# Designing a nanobody against a DUF2288 domain-containing protein

The target is a DUF2288 domain-containing protein from a Porticoccaceae bacterium: MDDLRDHLNLETGKISWRELQKHYAAGNVMAVCKGADLIEIAIAFHEDKRSRVESWLSDKTLFEIDDQLALKLHETDAEHWAVVIPPFVLVQET

The starting nanobody, numbered sequentially along its chain: EVQLLESGGGLVQPGGSLRLSCAASGRTFSSYAIGWFRQAPGKGREFVATIGFAGSLTYYGDSVKGRFTISRDNSKNTAYLQMNSLRAEDTAVYYCAAGSLYDMFRLRNLEDFYWGQGTQVTVSS

Backbone model:
């Protein structure tokens, strides 16, 4: 692996909501909308690109999973891509 | 812009519980991450807990993890700190803060946050 993007791709895994739920309950999960580039966002967190991250938060590309959505994801045991960027686990529904 | 007012402080015995409230007035409470900080006499301000916009994203200081729970109710423009298993070292003035989620979870640019005036918590036999 020869750069940050390749490293983060290798550390990105598929996880069902059943497995993700403990991270969600611990308050660590931040979600990325479908169609956005999960790894680009993970890179921006890693590189401390404040204005890029704030822009994604503002336009809801990056968001918190509220109780209503969490219930729906639980009912479907929805599968996510997940990558750890401390203190967060970044997730995107497949 | 938001104005914050803490309440719920008081005198409590070790092992007891207390719930602090942080009531917000002004606009767009749900657009701020909310944090609790505390300052004991003769000490610097210490991070206690923070919560994201929707109430699901949380982070706790090591000294309170497992004992304190932060929550928020955006329909009431209020955040809460439930403090259980209180100890003498929890004695401090507790401050509520509102700021950007990124800054709050990274504990940076604290001077840019909106701060409440504080509420005293005293844990004593």
């Amino acid at each position: 692996m020869d750069d940050l993007r390749d490293h983060l791709n290798l550390e990105t895994g598929k996880i069902s909501w059943r497995e993700l739920q403990k991270h969600y309950a611990a308050g660590n999960v931040m979600a990325v909308c479908k169609g956005a580039d999960l790894i680009e966002i993970a890179i921006a967190f890693h590189e401390d690109k404040r204005s890029r991250v704030e822009s994604w938060l503002s336009d809801k590309t990056l968001f918190e999973i509220d109780d209503q959505l969490a219930l729906k994801l639980h009912e479907t045991d929805a599968e996510h891509w997940a990558v750890v960027i401390p203190p967060f686990v970044l997730v995107q529904e497949t | 812009e938001v104005q914050l007012l803490e309440s719920g402080g008081g005198l409590v015995q070790p092992g007891g519980s207390l719930r602090l409230s942080c009531a917000a007035s002004g606009r767009t409470f749900s657009s701020y991450a909310i944090g609790w900080f505390r300052q004991a006499p003769g000490k610097g301000r210490e991070f206690v807990a923070t919560i994201g916009f929707a109430g699901s994203l949380t982070y706790y200081g090591d000294s309170v993890k497992g004992r304190f729970t932060i929550s928020r109710d955006n329909s009431k423009n209020t955040a809460y700190l439930q403090m259980n298993s209180l100890r003498a070292e929890d004695t401090a003035v507790y401050y509520c803060a509102a700021g950007s989620l990124y800054d709050m979870f990274r504990l940076r640019n604290l001077e840019d946050f909106y701060w409440g005036q504080g509420t005293q918590v005293t844990v004593s036999s």

Every structure and binding outcome described here comes from computation, with no experimental measurement behind it.

## Step 1: S56->M

For binding to the target, S56->M is predicted to be strongly detrimental. In the binder's CDR2 loop, serine rests against target Y24 and hydrogen-bonds to E64 and the backbone of I65. Methionine reaches target D67 but otherwise keeps only its main-chain bond to E64, suggesting that the small hydroxyl side chain matters. The starting design remains the parent, the best so far and the basis for the next change.

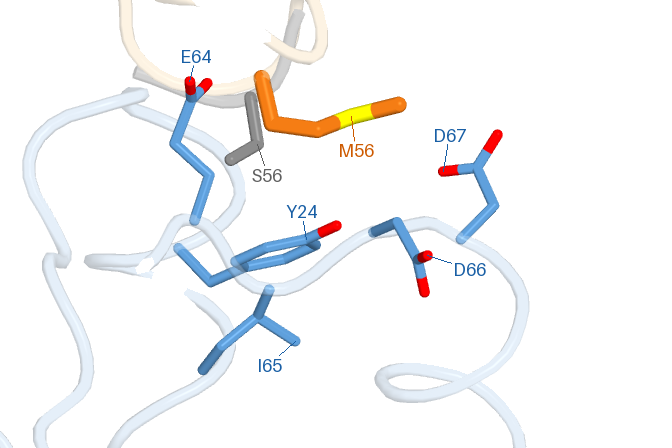
S56->M beside target Y24, E64, I65 and D67, with the old side chain in gray, the new one in orange and target residues in blue. The close-ups each come from a single predicted structure, whose polar contacts are dashed; the text goes by what most predictions agree on, which may be fewer bonds.

## Step 2: S100->Y and L101->M

Think of S100->Y with L101->M as a large downgrade to predicted binding. In the parent's CDR3, S100 hydrogen-bonds to target E54 and L101 lies against target L57, both on a helix. The variant cannot be placed reliably on the target, so neither change can be singled out. Both are dropped.

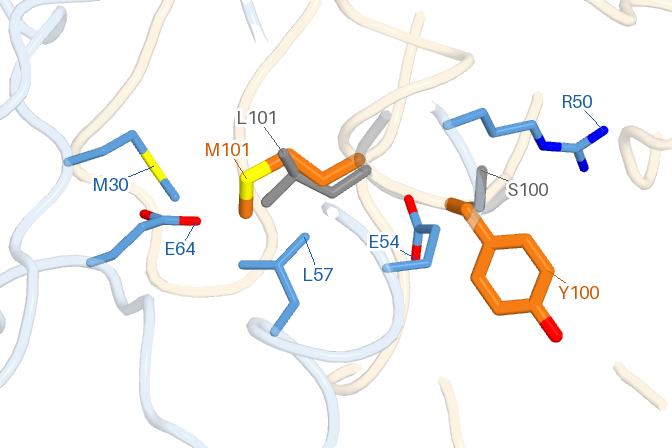
S100->Y and L101->M near target R50, E54 and L57.

## Step 3: Y102->F

The predicted call on Y102->F is that it reduces binding. This CDR3 tyrosine sits among target F45, D48, R50, V53 and E54, and hydrogen-bonds to D48. Phenylalanine preserves most of the packing but loses that bond and the E54 contact. The missing hydroxyl probably costs more than is gained elsewhere, where binder L101 meets target M30 and binder D112 pairs with target R50. Tyrosine stays.

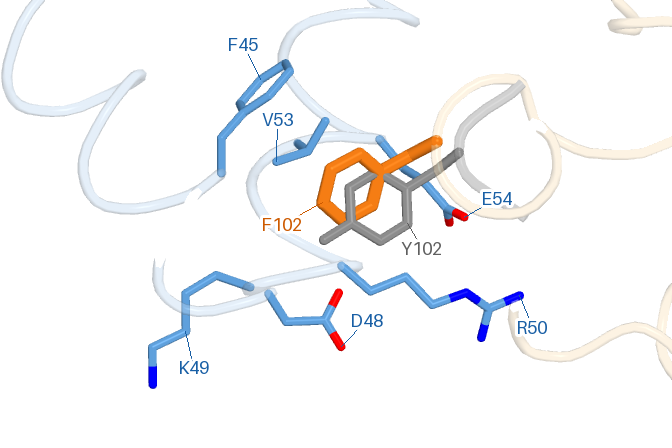
Y102->F among target F45, D48, R50, V53 and E54.

## Step 4: G55->T and F105->Y

The bottom line on G55->T with F105->Y is much poorer predicted binding. In CDR2, glycine grazes target E64, whereas threonine finds no stable partner. In CDR3, either ring at 105 meets target F88. Main-chain bonds from binder S56 and L57 to target E64, and from binder T58 to target G27, disappear. The branched threonine may distort CDR2, but its effect is not isolated. The parent stands.

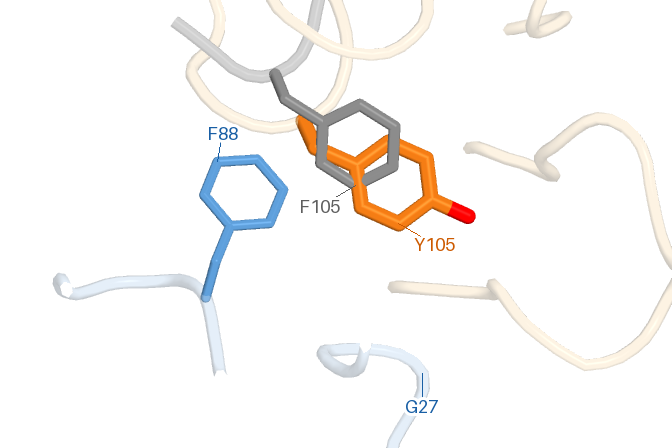
F105->Y with target F88 and G27.

## Step 5: N109->F

Taken alone, the N109->F variant is predicted to bind about as tightly as the parent. Both side chains only brush target R50, so the ring seems to add little at this CDR3 position. Binder L57 gains contact with target V29, while binder R106 loses its salt bridge to target D48. The change is not kept.

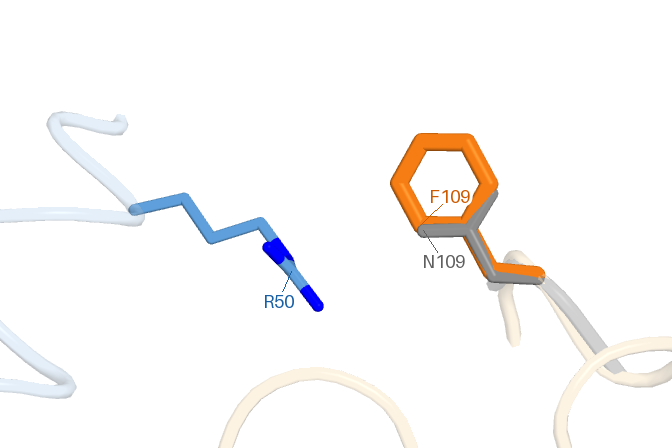
N109->F near target R50.

## Step 6: G52->H

For binding, G52->H is expected to be highly detrimental. This CDR2 glycine lies just within reach of target E64, and the histidine variant yields no dependable binding arrangement. A ring may be too bulky so close to the loop's hydrogen bonds with E64. Glycine remains.

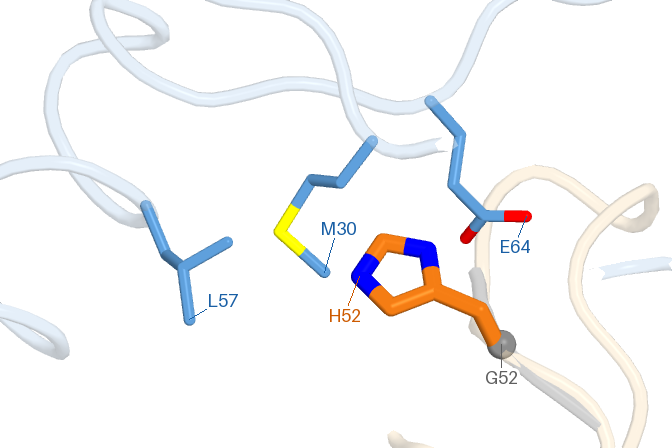
G52->H, laid onto the parent's pose, near target M30, L57 and E64.

## Step 7: G55->K and T58->Y

Think of G55->K with T58->Y as an upgrade to predicted binding. Lysine forms a salt bridge with target D67, which glycine cannot do. Tyrosine keeps threonine's backbone-to-backbone bond with target G27, lies across A26 and G27, and hydrogen-bonds to the backbone of A25. Such small residues at a helix end plausibly leave room for a flat ring. Binder A54 loses its packing against target E64. Either change could supply the gain, and both enter the new parent.

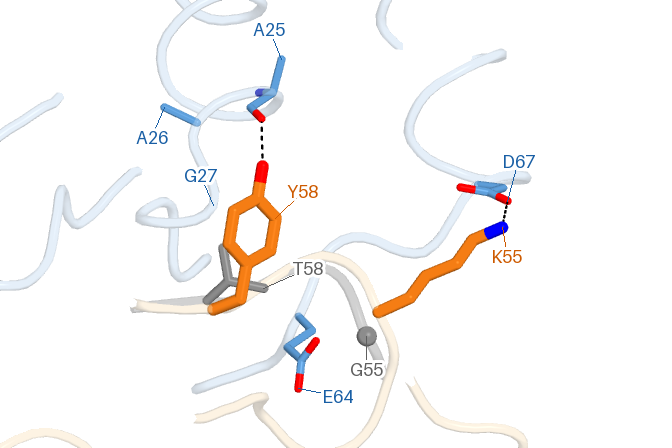
G55->K and T58->Y with target A25, A26, G27, E64 and D67.

## Step 8: Y58->M

The predicted call on Y58->M is sharply reduced binding. Methionine still touches target G27 and keeps the backbone bond there, but gives up A26 and the hydrogen bond to A25. Binder S56 also loses its main-chain bond to target E64. A flexible, nonpolar chain appears to be a poor substitute for the polar ring, and Y58 is retained.

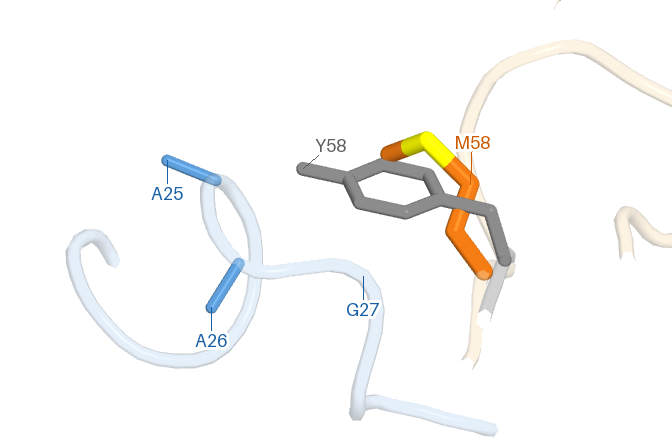
Y58->M beside target A25, A26 and G27.

## Step 9: F53->W and Y58->T

The bottom line on F53->W with Y58->T is far poorer modelled binding. In CDR2, tryptophan keeps the main-chain bond to target E64 and reaches target L57, but threonine only skims target A26 and G27, without tyrosine's hydrogen bonds. Binder A54 regains its packing on target E64, while binder K55, L57 and L101 lose contacts with target D67, F88 and L57, respectively. The two changes cannot be separated, and neither is kept.

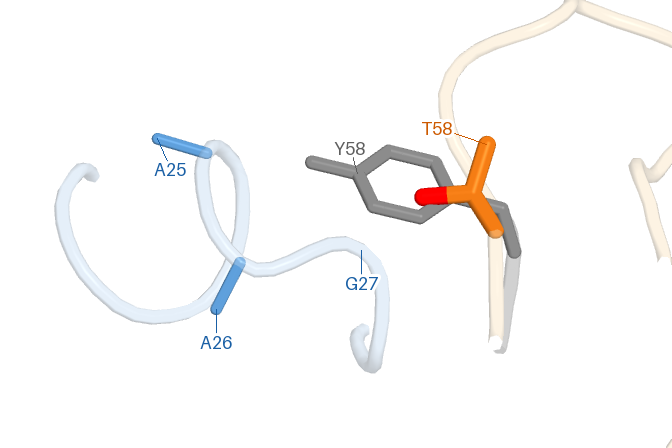
Y58->T beside target A25, A26 and G27.

## Step 10: Y58->L

On its own, Y58->L is predicted to bind less tightly than the parent. Like methionine, leucine holds target G27 but misses A25 and A26, and binder L57 slips away from target N28. Hydrophobic bulk alone seems insufficient here. The contacts do not clearly explain why leucine costs less than methionine. The parent is unchanged.

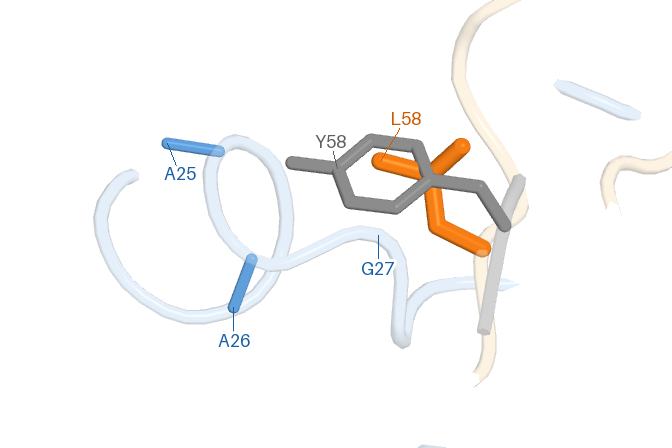
Y58->L next to target A25, A26 and G27.

## Step 11: Y58->S

For predicted binding, Y58->S is severely detrimental. Only the backbone bond to target G27 survives at this position, and binder S56 loses its main-chain bond to target E64. Serine has a hydroxyl but is presumably too short to reach target A25 or cover A26. Tyrosine stays.

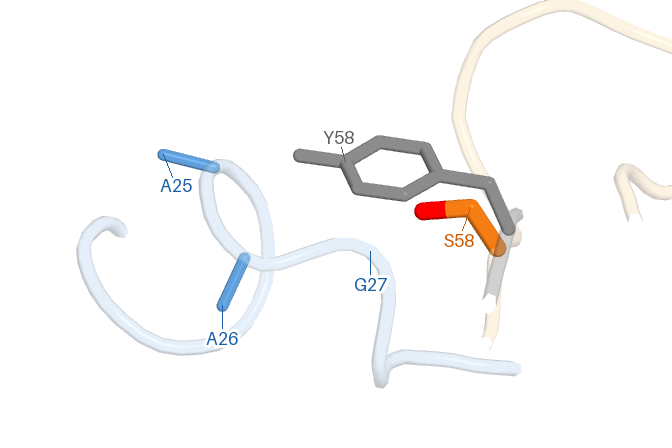
Y58->S near target A25, A26 and G27.

## Step 12: D103->N and F105->K

Think of D103->N with F105->K as a major downgrade to computed binding. In the parent's CDR3, D103 lies against target R50 in a salt bridge, and F105 meets target F88. The changes remove the negative charge from the first pairing and put a positive charge into the second, aromatic one. Either could explain why no convincing complex emerges, and both are discarded.

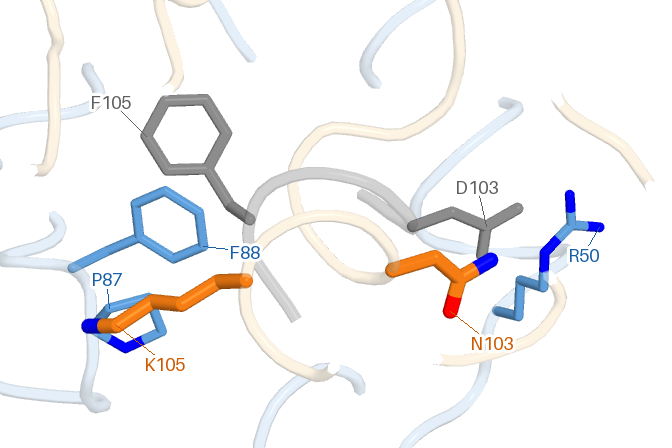
D103->N and F105->K, laid onto the parent's pose, with target R50, P87 and F88.

## Step 13: Y102->E

The predicted call on Y102->E is greatly reduced binding. Tyrosine contacts target F45, R50, V53 and E54 and bonds to D48, whereas the glutamate variant has no reliable placement. Despite nearby R50, an acid probably suits neither the hydrophobic F45 and V53 nor the acidic D48 and E54. The parent stands.

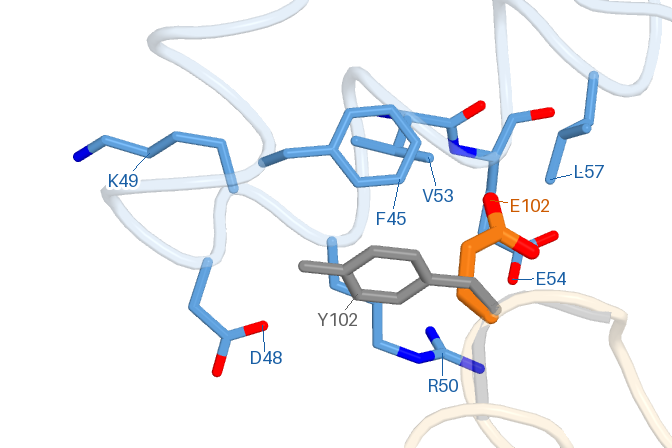
Y102->E, laid onto the parent's pose, among target F45, D48, R50, V53 and E54.

## Step 14: S56->G

The bottom line on S56->G is poorer predicted binding. Glycine keeps the main-chain bond to target E64 but loses the contact with Y24 and serine's other bonds to E64 and I65. Since both a longer side chain and none at all fare worse, the hydroxyl itself is probably valuable. Serine is retained.

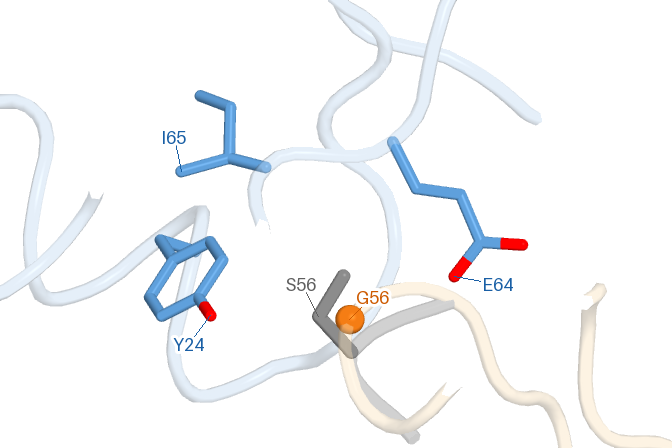
S56->G with target Y24, E64 and I65.

## Step 15: L57->M

Taken alone, the L57->M variant is predicted to bind more tightly than the parent. Methionine keeps leucine's contacts with target N28, E64 and F88, including the main-chain bond to E64, and adds G27, V29 and M30. Its unbranched, flexible chain seems to follow this loop and strand more closely.

Binder A54 now rests against target E64 and D66, and binder K55 trades its salt bridge with target D67 for a main-chain bond to E64. Binder L101 and D103 lose packing against target L57 and R50, respectively. This variant becomes the parent.

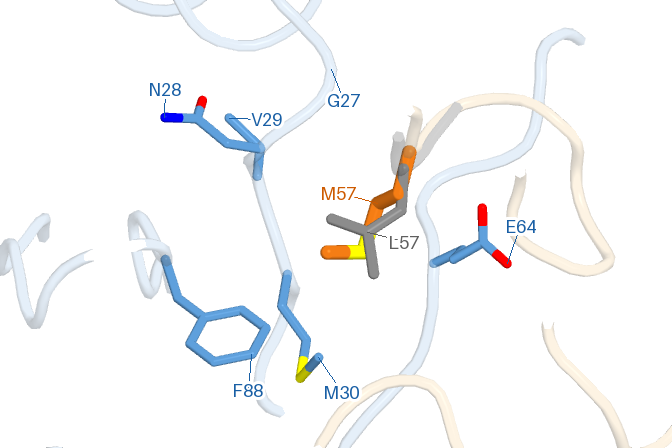
L57->M among target G27, N28, V29, M30, E64 and F88.

## Step 16: S100->K and N109->T

For binding, S100->K with N109->T is predicted to be very detrimental. Lysine touches target E54 without serine's hydrogen bond and brings its positive charge close to target R50. Threonine loses the contact that N109 makes with R50 in this parent. Binder A54 and K55 also give up their newly gained contacts. Charge repulsion may contribute, though it is not tested separately. Neither change is kept.

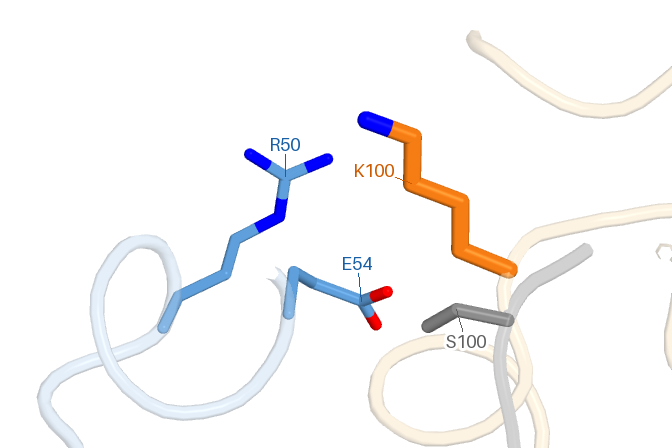
S100->K near target R50 and E54.

## Step 17: G52->T and Y58->H

Think of G52->T with Y58->H as roughly neutral for predicted binding. Threonine, smaller than the histidine tried at 52, fits against target E64 and hydrogen-bonds to it. Histidine at 58 reproduces tyrosine's contacts with target A25, A26 and G27, consistent with a preference for a polar aromatic ring.

Binder S30 bonds to target K60, and binder S31 and L101 meet target L57. However, binder F53 and K55 lose main-chain bonds to target E64, and binder A54 leaves target D66. Gains and losses may cancel, and the parent is retained.

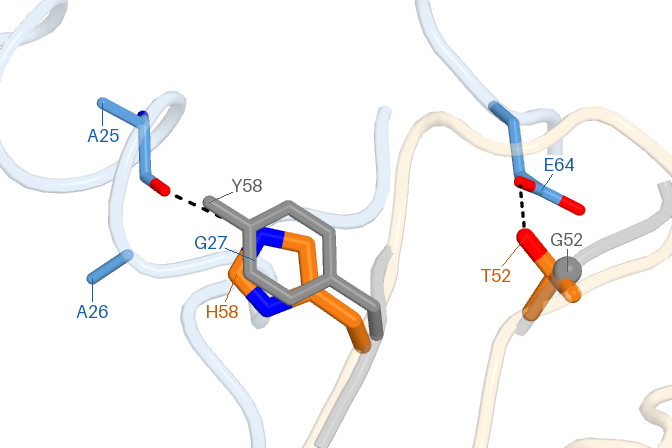
G52->T and Y58->H with target A25, A26, G27 and E64.

## Step 18: M57->L and Y102->F

The predicted call on M57->L with Y102->F is much weaker binding. The pair removes the methionine that spans target G27 to M30 and the hydroxyl that bonds to target D48, and no trustworthy complex results. Leucine and phenylalanine each fared worse in separate earlier comparisons, so both probably contribute. The parent stays.

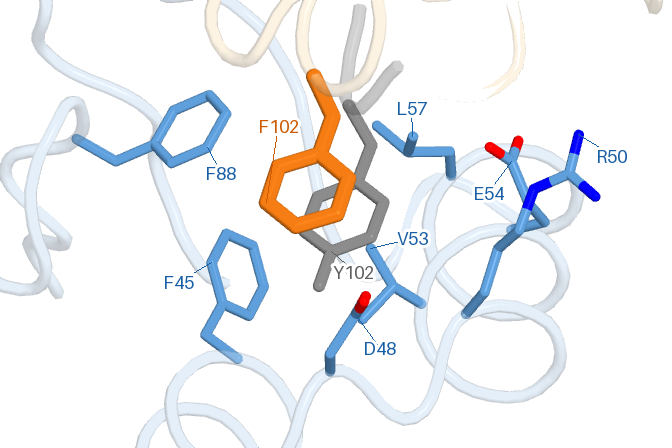
Y102->F, laid onto the parent's pose, among target F45, D48, R50, V53 and F88.

## Step 19: D103->N and D112->E

The bottom line on D103->N with D112->E is substantially poorer predicted binding. Glutamate at 112 preserves a salt bridge with target R50. Asparagine at 103 escapes aspartate's like-charge encounter with target E54 but forfeits its own bridge to R50. Binder L101 gains contact with target L57, while binder K55 and S56 lose main-chain bonds to target E64, and binder R106 leaves target P87. The lost charge is a plausible cause, though not an isolated one. Both changes are dropped.

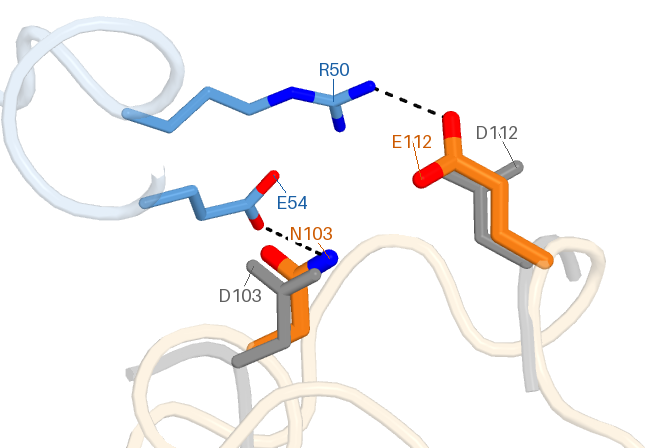
D103->N and D112->E with target R50 and E54.

## What the target asks of a binder

The best design is the one from step 15, carrying G55->K, L57->M and T58->Y: EVQLLESGGGLVQPGGSLRLSCAASGRTFSSYAIGWFRQAPGKGREFVATIGFAKSMYYYGDSVKGRFTISRDNSKNTAYLQMNSLRAEDTAVYYCAAGSLYDMFRLRNLEDFYWGQGTQVTVSS

It is predicted to bind far better than the starting nanobody, and its interface is modelled with confidence.

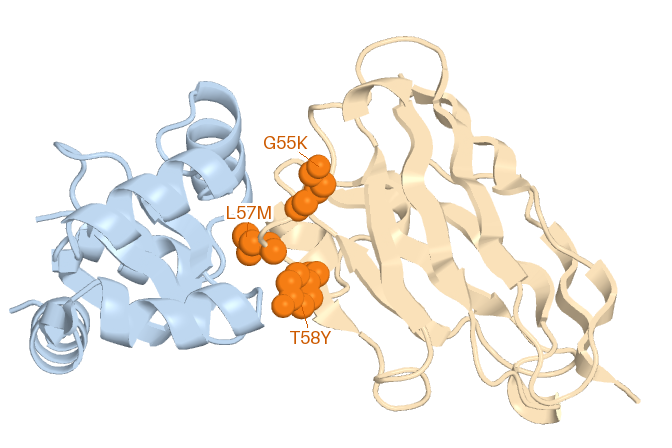
The final complex, with the target in pale blue, the binder in pale orange and side chains that differ from the start as orange spheres.

In CDR2, the predictions favor a loop whose backbone, from 53 to 57, hydrogen-bonds to target E64. They favor serine's small hydroxyl at 56, flexible methionine at 57, and a polar aromatic ring at 58 to cover target A25 to G27. Tyrosine serves there, and histidine appears tolerated alongside threonine at 52. Lysine at 55 belongs to the best design, but its own contribution is unresolved and its salt bridge does not persist.

In CDR3, the predictions favor tyrosine at 102, with its ring against target F45 and V53 and its hydroxyl bonded to D48. Around it, binder D103 and D112 pair with target R50, binder R106 with target D48, and binder S100 with target E54, while binder F105 meets target F88. The case for keeping these rests on modelled contacts and paired changes.

The predictions argue against a bulky ring at 52, losing the hydroxyl at 56 or 102, short or aliphatic side chains at 58, and an acid at 102. More tentatively, they discourage a positive charge at 100 or 105 and the loss of the negative charge at 103.